The target is a zinc finger CHC2-type domain-containing protein from the Chryseobacterium group.

Target sequence: MNCIQFNSISLEEVLLSLGHLPTKQNEKEAWYLNPFANESQASFKINKSLNKWYLFSEGIGGNNTDFMKKYLNASVNEVLFWAEDQNFSSFQNQKFSNNKLENLSKTMRSLK

Starting minibinder sequence: SPELARALIKQARRAQQEAIQDPEKLKTFKAAVELLKENAVSKRLKFFYRVYKDELERIEARYAQ

A model of the two together, with the target as the first chain:
């Protein structure tokens, strides 16, 4: 896997794989509690069309690779190494935004 | 050995996914992280030990709230 492939995976799917769910969302954006710290404020936002995040509490943002570098405190190569082990459902075919969300919802419902 | 490394990493990933959903699975995840620690002799295993140790701490903190 390379950075282009990893950055094409829905950041919502990446966050879900880490156990983070949005507190609020619409068609354009999703808001999360800060995934880098145990805070009670929803200071983290995803732009769904750009597939990018912003952390208002620190004034930083980026793509999936940037997110995981900070989250894991790791190099780009280590992030890609991690990503290959995660078995993301969208890994083989990256253009299925609606299908990605539908598959994740089905998986979450089946775990109940 | 490479086979053992793959097995330990896979076990830790599975245990992490279960612990995200169920606090009763936290003991299993702790055990998987300890196995990684005991076998962390290669660069790859040391990296994954650090990854899953940090994930364990995050999940523990979340359930403590």
């Amino acid at each position: 896997m390379n950075c282009i492939q990893f950055n094409s995976i829905s950041l919502e799917e990446v966050l879900l794989s880490l156990g983070h769910l949005p507190t609020k969302q619409n068609e354009k954006e999703a808001w999360y509690l800060n995934p880098f710290a145990n805070e009670s404020q929803a200071s983290f936002k995803i732009n769904k069309s750009l597939n990018k995040w912003y952390l208002f509490s620190e004034g930083i943002g980026g793509n999936n690779t940037d997110f995981m570098k900070k989250y894991l405190n790791a190099s780009v190569n280590e992030v890609l190494f991690w990503a290959e082990d995660q078995n993301f459902s969208s890994f083989q075919n990256q253009k299925f935004s609606n299908n990605k969300l539908e598959n994740l919802s089905k998986t979450m419902r089946s775990l109940k | 050995s490479p086979e053992l490394a793959r097995a330990l990493i896979k076990q830790a990933r599975r245990a992490q996914q279960e612990a995200i959903q169920d606090p009763e699975k936290l003991k299993t995840f702790k055990a998987a992280v300890e196995l990684l620690k005991e076998n962390a002799v290669s660069k790859r295993l040391k990296f994954f030990y650090r990854v899953y140790k940090d994930e364990l701490e995050r999940i523990e903190a979340r359930y403590a709230q």

All structures and binding outcomes here are computed predictions, and none comes from an experiment.

## Design 1

What happens when the binder's Lys46, in helix 3, changes to Arg? The predicted effect is neutral, so the starting sequence remains the parent, the design on which new mutations are made. The swap preserves a positive charge, and neither version has a reliable placement on the target.

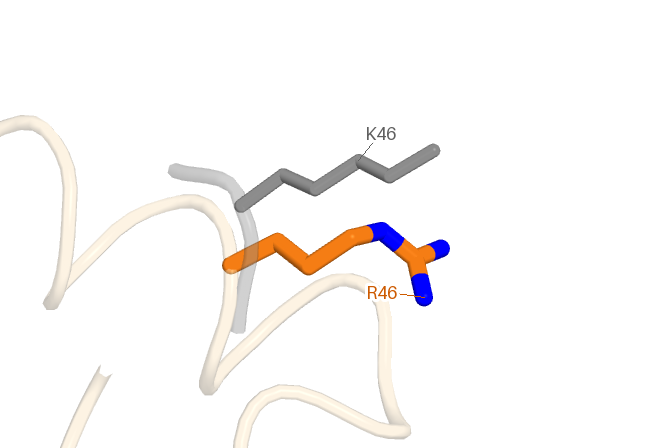
Lys46 to Arg, with the old side chain gray and the new one orange; target residues, blue in close-ups, are too distant to appear here. In every panel, a dashed line is a polar contact in that particular model; the text goes by what most predictions agree on, which may be fewer bonds.

## Design 2

Does the binder gain from Gln17 to His in helix 1, with Phe47 to His and Arg58 to Trp in helix 3? The set is predicted to destabilize the complex and is dropped. Position 47 becomes more polar and position 58 trades charge for aromatic bulk, but without a dependable binding geometry, contacts cannot explain the loss.

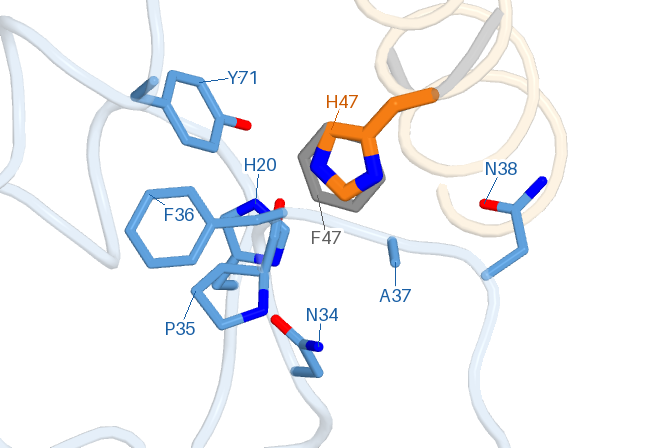
Phe47 to His near target His20, Phe36 and Tyr71, with the old binder laid onto the new pose.

## Design 3

How does helix 3 respond to Glu55 to Trp, Arg58 to Val and Arg62 to His? The predicted effect is negative, and the parent stays. Charged side chains give way to largely uncharged ones, though how either binder meets the target is too uncertain to say why that matters.

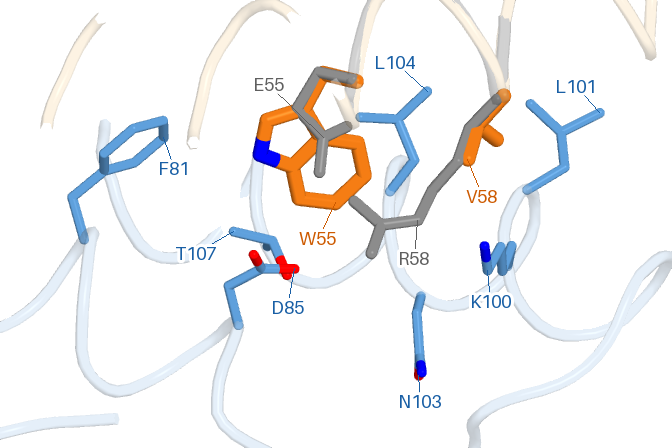
Arg58 to Val and Glu55 to Trp near target Phe81, Asp85 and Leu104, with the old binder laid onto the new pose.

## Design 4

What about Ile9 to Tyr and Arg13 to Asn in helix 1, plus Arg50 to Leu in helix 3? Together they are predicted to destabilize the complex, so none is kept. The binder sheds positive charge, but again there is no trustworthy interface to interpret.

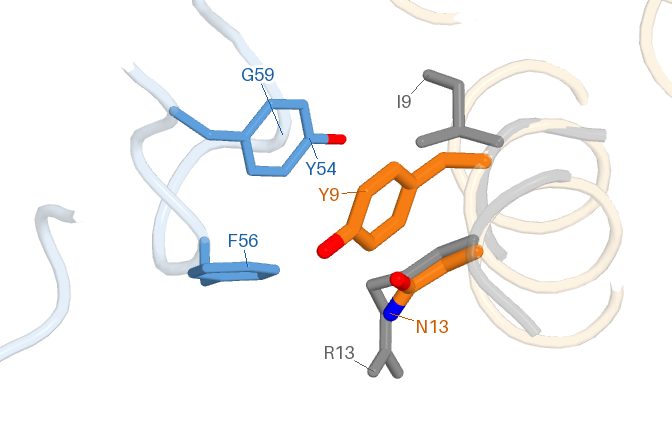
Ile9 to Tyr and Arg13 to Asn near target Tyr54, Phe56 and Gly59, with the old binder laid onto the new pose.

## Design 5

What follows from Lys25 to Ala in helix 2, with Arg44 to Lys and Lys46 to Arg in helix 3? This combination is predicted to stabilize the complex and becomes the parent. The binder now takes a defined position, with its Lys44 against target Phe81, while its Ala25 and Arg46 make no consistent contact. Lysine's hydrocarbon stem can suit an aromatic neighbor, but no single mutation can take the credit; Arg46 alone makes no evident difference.

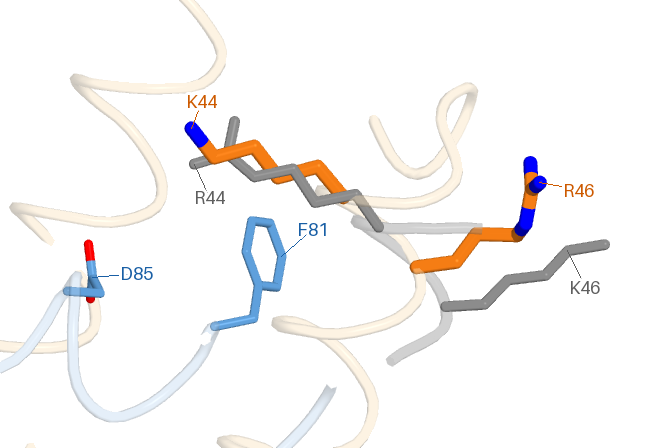
Arg44 to Lys and Lys46 to Arg, with target Phe81 and Asp85.

## Design 6

How much does Tyr52 to Lys, alone in helix 3, matter? Its predicted effect is strongly negative, so tyrosine stays. In the parent, Tyr52 only grazes target Asp85 and Gln86, yet with lysine the binder loses its defined position. Although a positive charge might seem suited to aspartate, the result suggests that the ring or its hydroxyl matters, perhaps also for the binder's own fold.

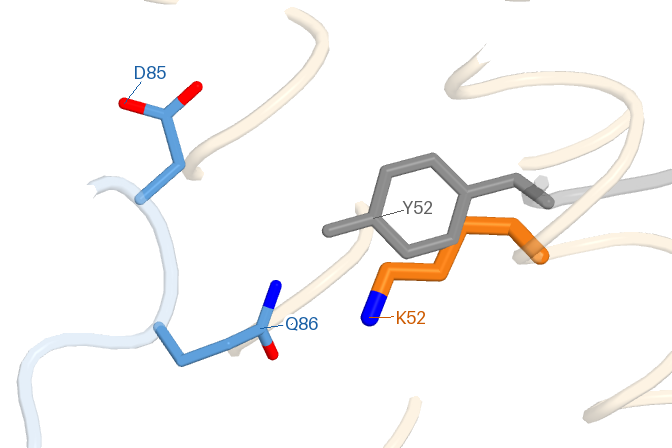
Tyr52 to Lys beside target Asp85 and Gln86.

## Design 7

Where do Arg13 to Gln, Gln17 to Phe and Arg62 to His lead? They are predicted to destabilize the complex greatly and are discarded. The parent's Arg13 hydrogen bonds to the backbone of target Asp85 and rests against Gln86. Its Gln17 bonds to the backbone of target Ser17, and its Arg62 brushes target Leu18, Gly19, His20 and Asn38. The variant cannot be placed reliably, possibly because glutamine lacks arginine's reach and a phenyl ring cannot replace an amide's hydrogen bond.

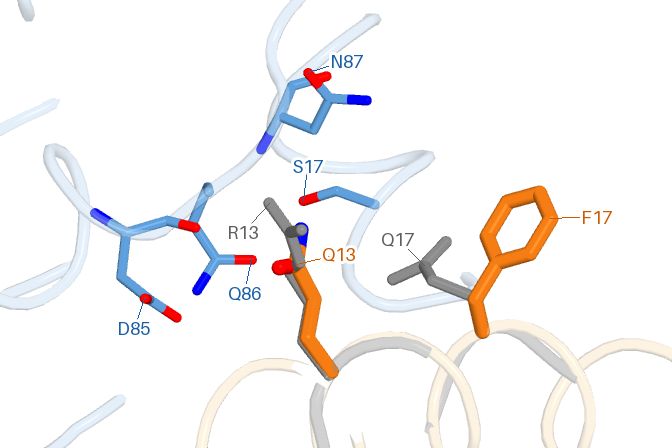
Arg13 to Gln and Gln17 to Phe, laid onto the parent's pose near target Ser17, Asp85 and Gln86.

## Design 8

What do Arg13 to Ser, Gln16 to Tyr and Phe47 to Tyr do together? The predicted effect is sharply negative, leaving the parent in place. Binder Phe47 nestles against target Glu78, Phe81 and Trp82, while binder Gln16, in helix 1, skims target Ser17 and Leu18. The new contacts are uncertain. Serine is probably too short for Arg13's backbone bond, and a hydroxyl at 47 may be costly to bury.

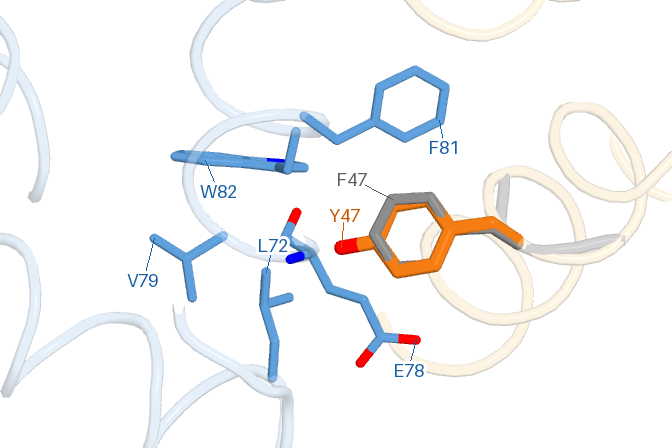
Phe47 to Tyr, laid onto the parent's pose among target Glu78, Phe81 and Trp82.

## Design 9

How does the binder fare with Ile20 to Val, Arg62 to His and Gln65 to Glu? The trio is predicted to destabilize the complex severely and is not retained. The parent's Ile20, in helix 1, lies against target Leu18 and Gly19, and its Arg62 and terminal Gln65 both lightly touch target Asn38. No clear binding geometry remains. Shorter side chains at 20 and 62 may leave this edge of the site poorly covered.

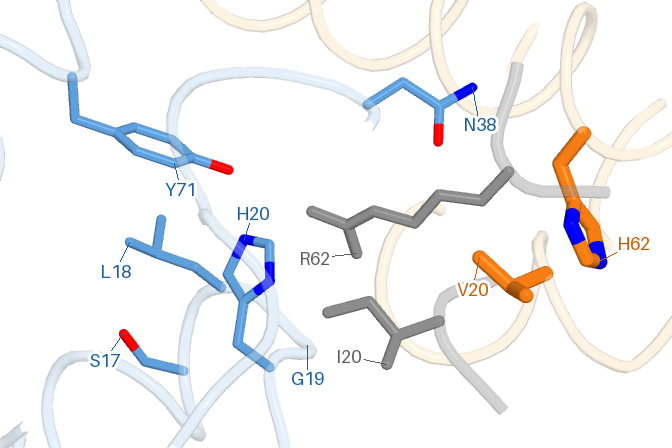
Arg62 to His and Ile20 to Val near target Leu18, Gly19, His20 and Asn38.

## Design 10

What comes of Gln17 to His, Ile20 to Leu and Val51 to Gln? A large negative effect is predicted, so the parent is unchanged. Binder Val51, in helix 3, makes a hydrophobic contact with target Leu72, which polar glutamine would plausibly suit less well. The other mutations may disturb the bond to target Ser17 and the fit against Leu18, although the variant's placement is unresolved.

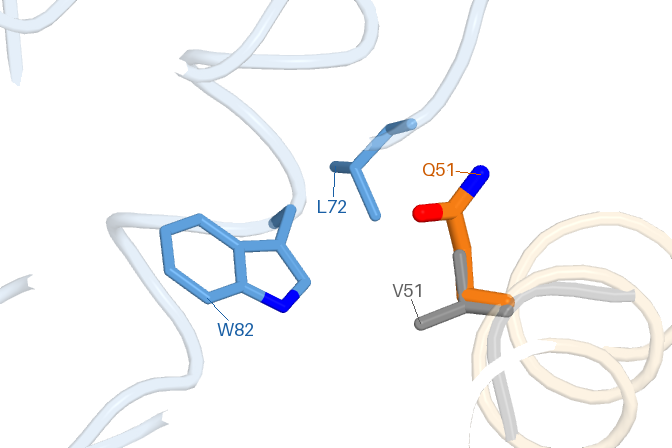
Val51 to Gln, laid onto the parent's pose beside target Leu72 and Trp82.

## Design 11

Does a more hydrophobic surface, from Arg13 to Leu, Gln16 to Leu and Arg58 to Phe, help or hurt? It is predicted to destabilize the complex markedly and is set aside. Binder Arg58 both lies along target Tyr71 and hydrogen bonds to its backbone. The variant has no settled position, perhaps because nonpolar side chains at 13 and 58 cannot bond to the target backbone as the arginines do.

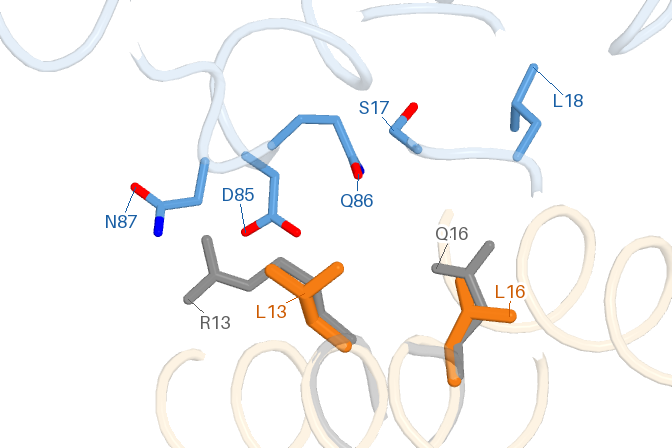
Arg13 to Leu and Gln16 to Leu, laid onto the parent's pose near target Ser17, Leu18, Asp85 and Gln86.

## Design 12

What is the result of Gln17 to Met, Phe47 to Ile and Glu55 to Met? The predicted effect is heavily negative, and none carries forward. The parent's Glu55 only just reaches target Leu18 and Tyr71, and the variant's contacts cannot be assigned. Methionine cannot donate Gln17's hydrogen bond, and branched isoleucine may fit target Phe81 and Trp82 less well than a flat ring.

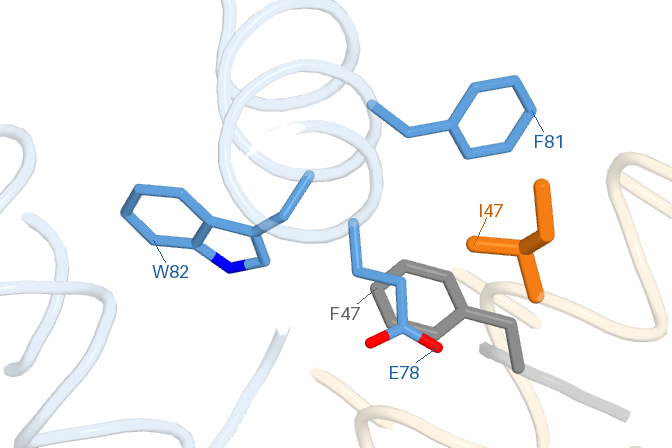
Phe47 to Ile with target Glu78, Phe81 and Trp82.

## Design 13

How do Leu45 to Met, Asp54 to Asn and Glu57 to Lys, all in helix 3, play out? They are predicted to stabilize the complex greatly, making this design the parent. None of these positions consistently touches the target before or after, and binder Lys44 and Phe48 even lose their packing against target Phe81. The contacts therefore do not explain the gain. A more positive net charge or altered packing within the binder might contribute.

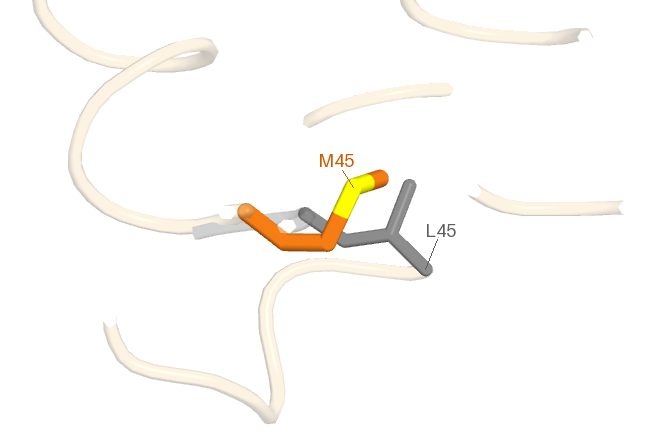
Leu45 to Met, with no target residue close enough to draw.

## Design 14

What happens with Leu35 to Gln in helix 2, plus Lys53 to Pro and Glu60 to Ala in helix 3? The predicted effect is strongly negative, and the set is dropped. These positions have no lasting target contact in the parent, yet the variant's placement becomes uncertain. Damage to the fold is plausible, since proline interrupts a helix's backbone hydrogen bonds and glutamine replaces a hydrophobic side chain.

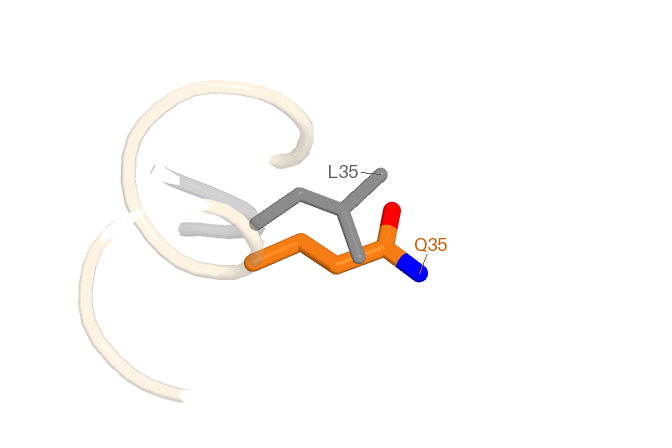
Leu35 to Gln, laid onto the parent's pose, with no target residue near enough to show.

## Design 15

And what does Glu60 to Lys do on its own? It is predicted to stabilize the complex and joins the parent. Neither side chain holds a contact with the target, but nearby binder Arg62 gains hydrogen bonds to target His20 and the backbone of Leu18. The benefit appears indirect: reversing the charge at 60 may help Arg62 turn toward the target.

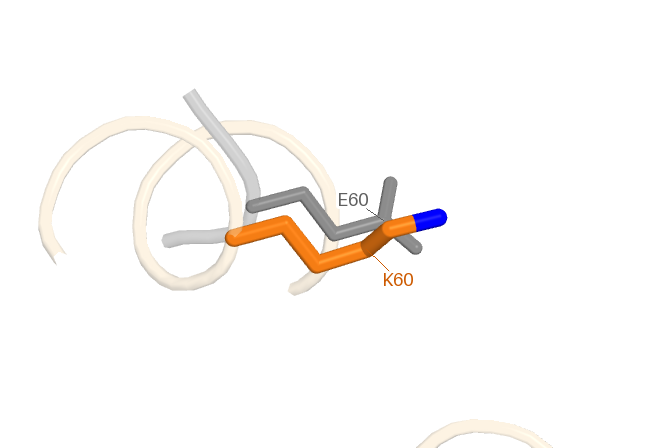
Glu60 to Lys, with no target residue within drawing distance.

## Design 16

What follows from Ile20 to Phe, Phe47 to Tyr and Phe48 to Tyr? The predicted effect is large and negative, so the parent stands. Its Phe47 sits against target Glu78 and Trp82, and its Phe48 against target Trp82 and Asp85, whereas the variant has no reliable arrangement. Added hydroxyls may suit this patch poorly, and a ring at 20 may not reproduce isoleucine's fit against target Leu18 and Gly19.

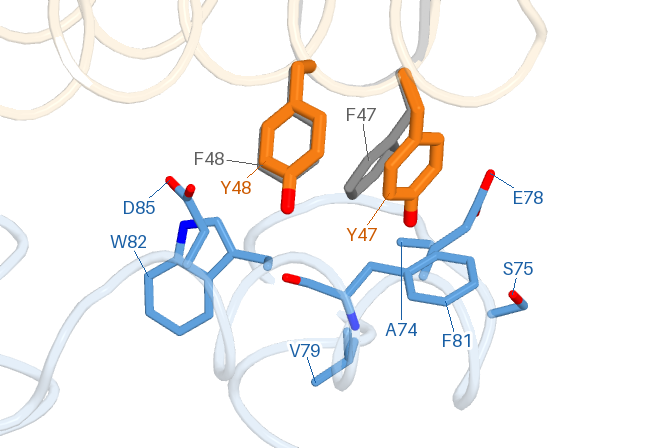
Phe47 to Tyr and Phe48 to Tyr, laid onto the parent's pose near target Glu78, Phe81, Trp82 and Asp85.

## What the predictions favor

Design 15 is the best overall, with a predicted complex far more stable than the starting one. It carries Lys25 to Ala, Arg44 to Lys, Leu45 to Met, Lys46 to Arg, Asp54 to Asn, Glu57 to Lys and Glu60 to Lys.

Final sequence: SPELARALIKQARRAQQEAIQDPEALKTFKAAVELLKENAVSKKMRFFYRVYKNELKRIKARYAQ

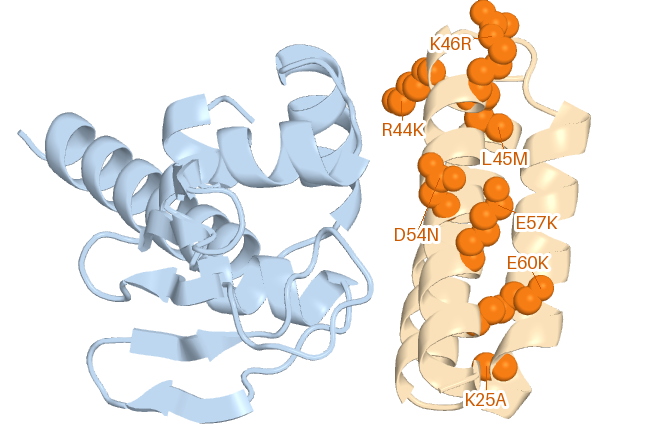
The final complex, with the target pale blue, the binder pale orange and side chains that differ from the start as orange spheres.

The predictions favor a hydrophobic center on binder helix 3, with phenylalanines at 47 and 48 against target Trp82 and valine at 51 against target Leu72. In helix 1, isoleucine at 20 covers target Leu18 and Gly19.

Around these, they favor long polar side chains that reach the target's backbone: binder Arg13 to target Asp85, Gln17 to Ser17, Arg50 to Asn73, Arg58 to Tyr71, and Arg62 to Leu18 and Gly19. Binder Arg50 also forms a salt bridge with target Glu78, while binder Tyr52, Glu55 and Arg62 hydrogen bond to target Asp85, Tyr71 and His20, respectively.

All these binder residues are present from the start. The predicted gains come from elsewhere, including designs that replace acidic residues on helix 3 with neutral or positive ones. The predictions disfavor lysine at 52 and, on the less specific evidence of combined mutations, shortening the hydrogen-bonding side chains or making them nonpolar, reshaping Ile20 or Phe47, adding polarity to the hydrophobic center, and putting proline in helix 3.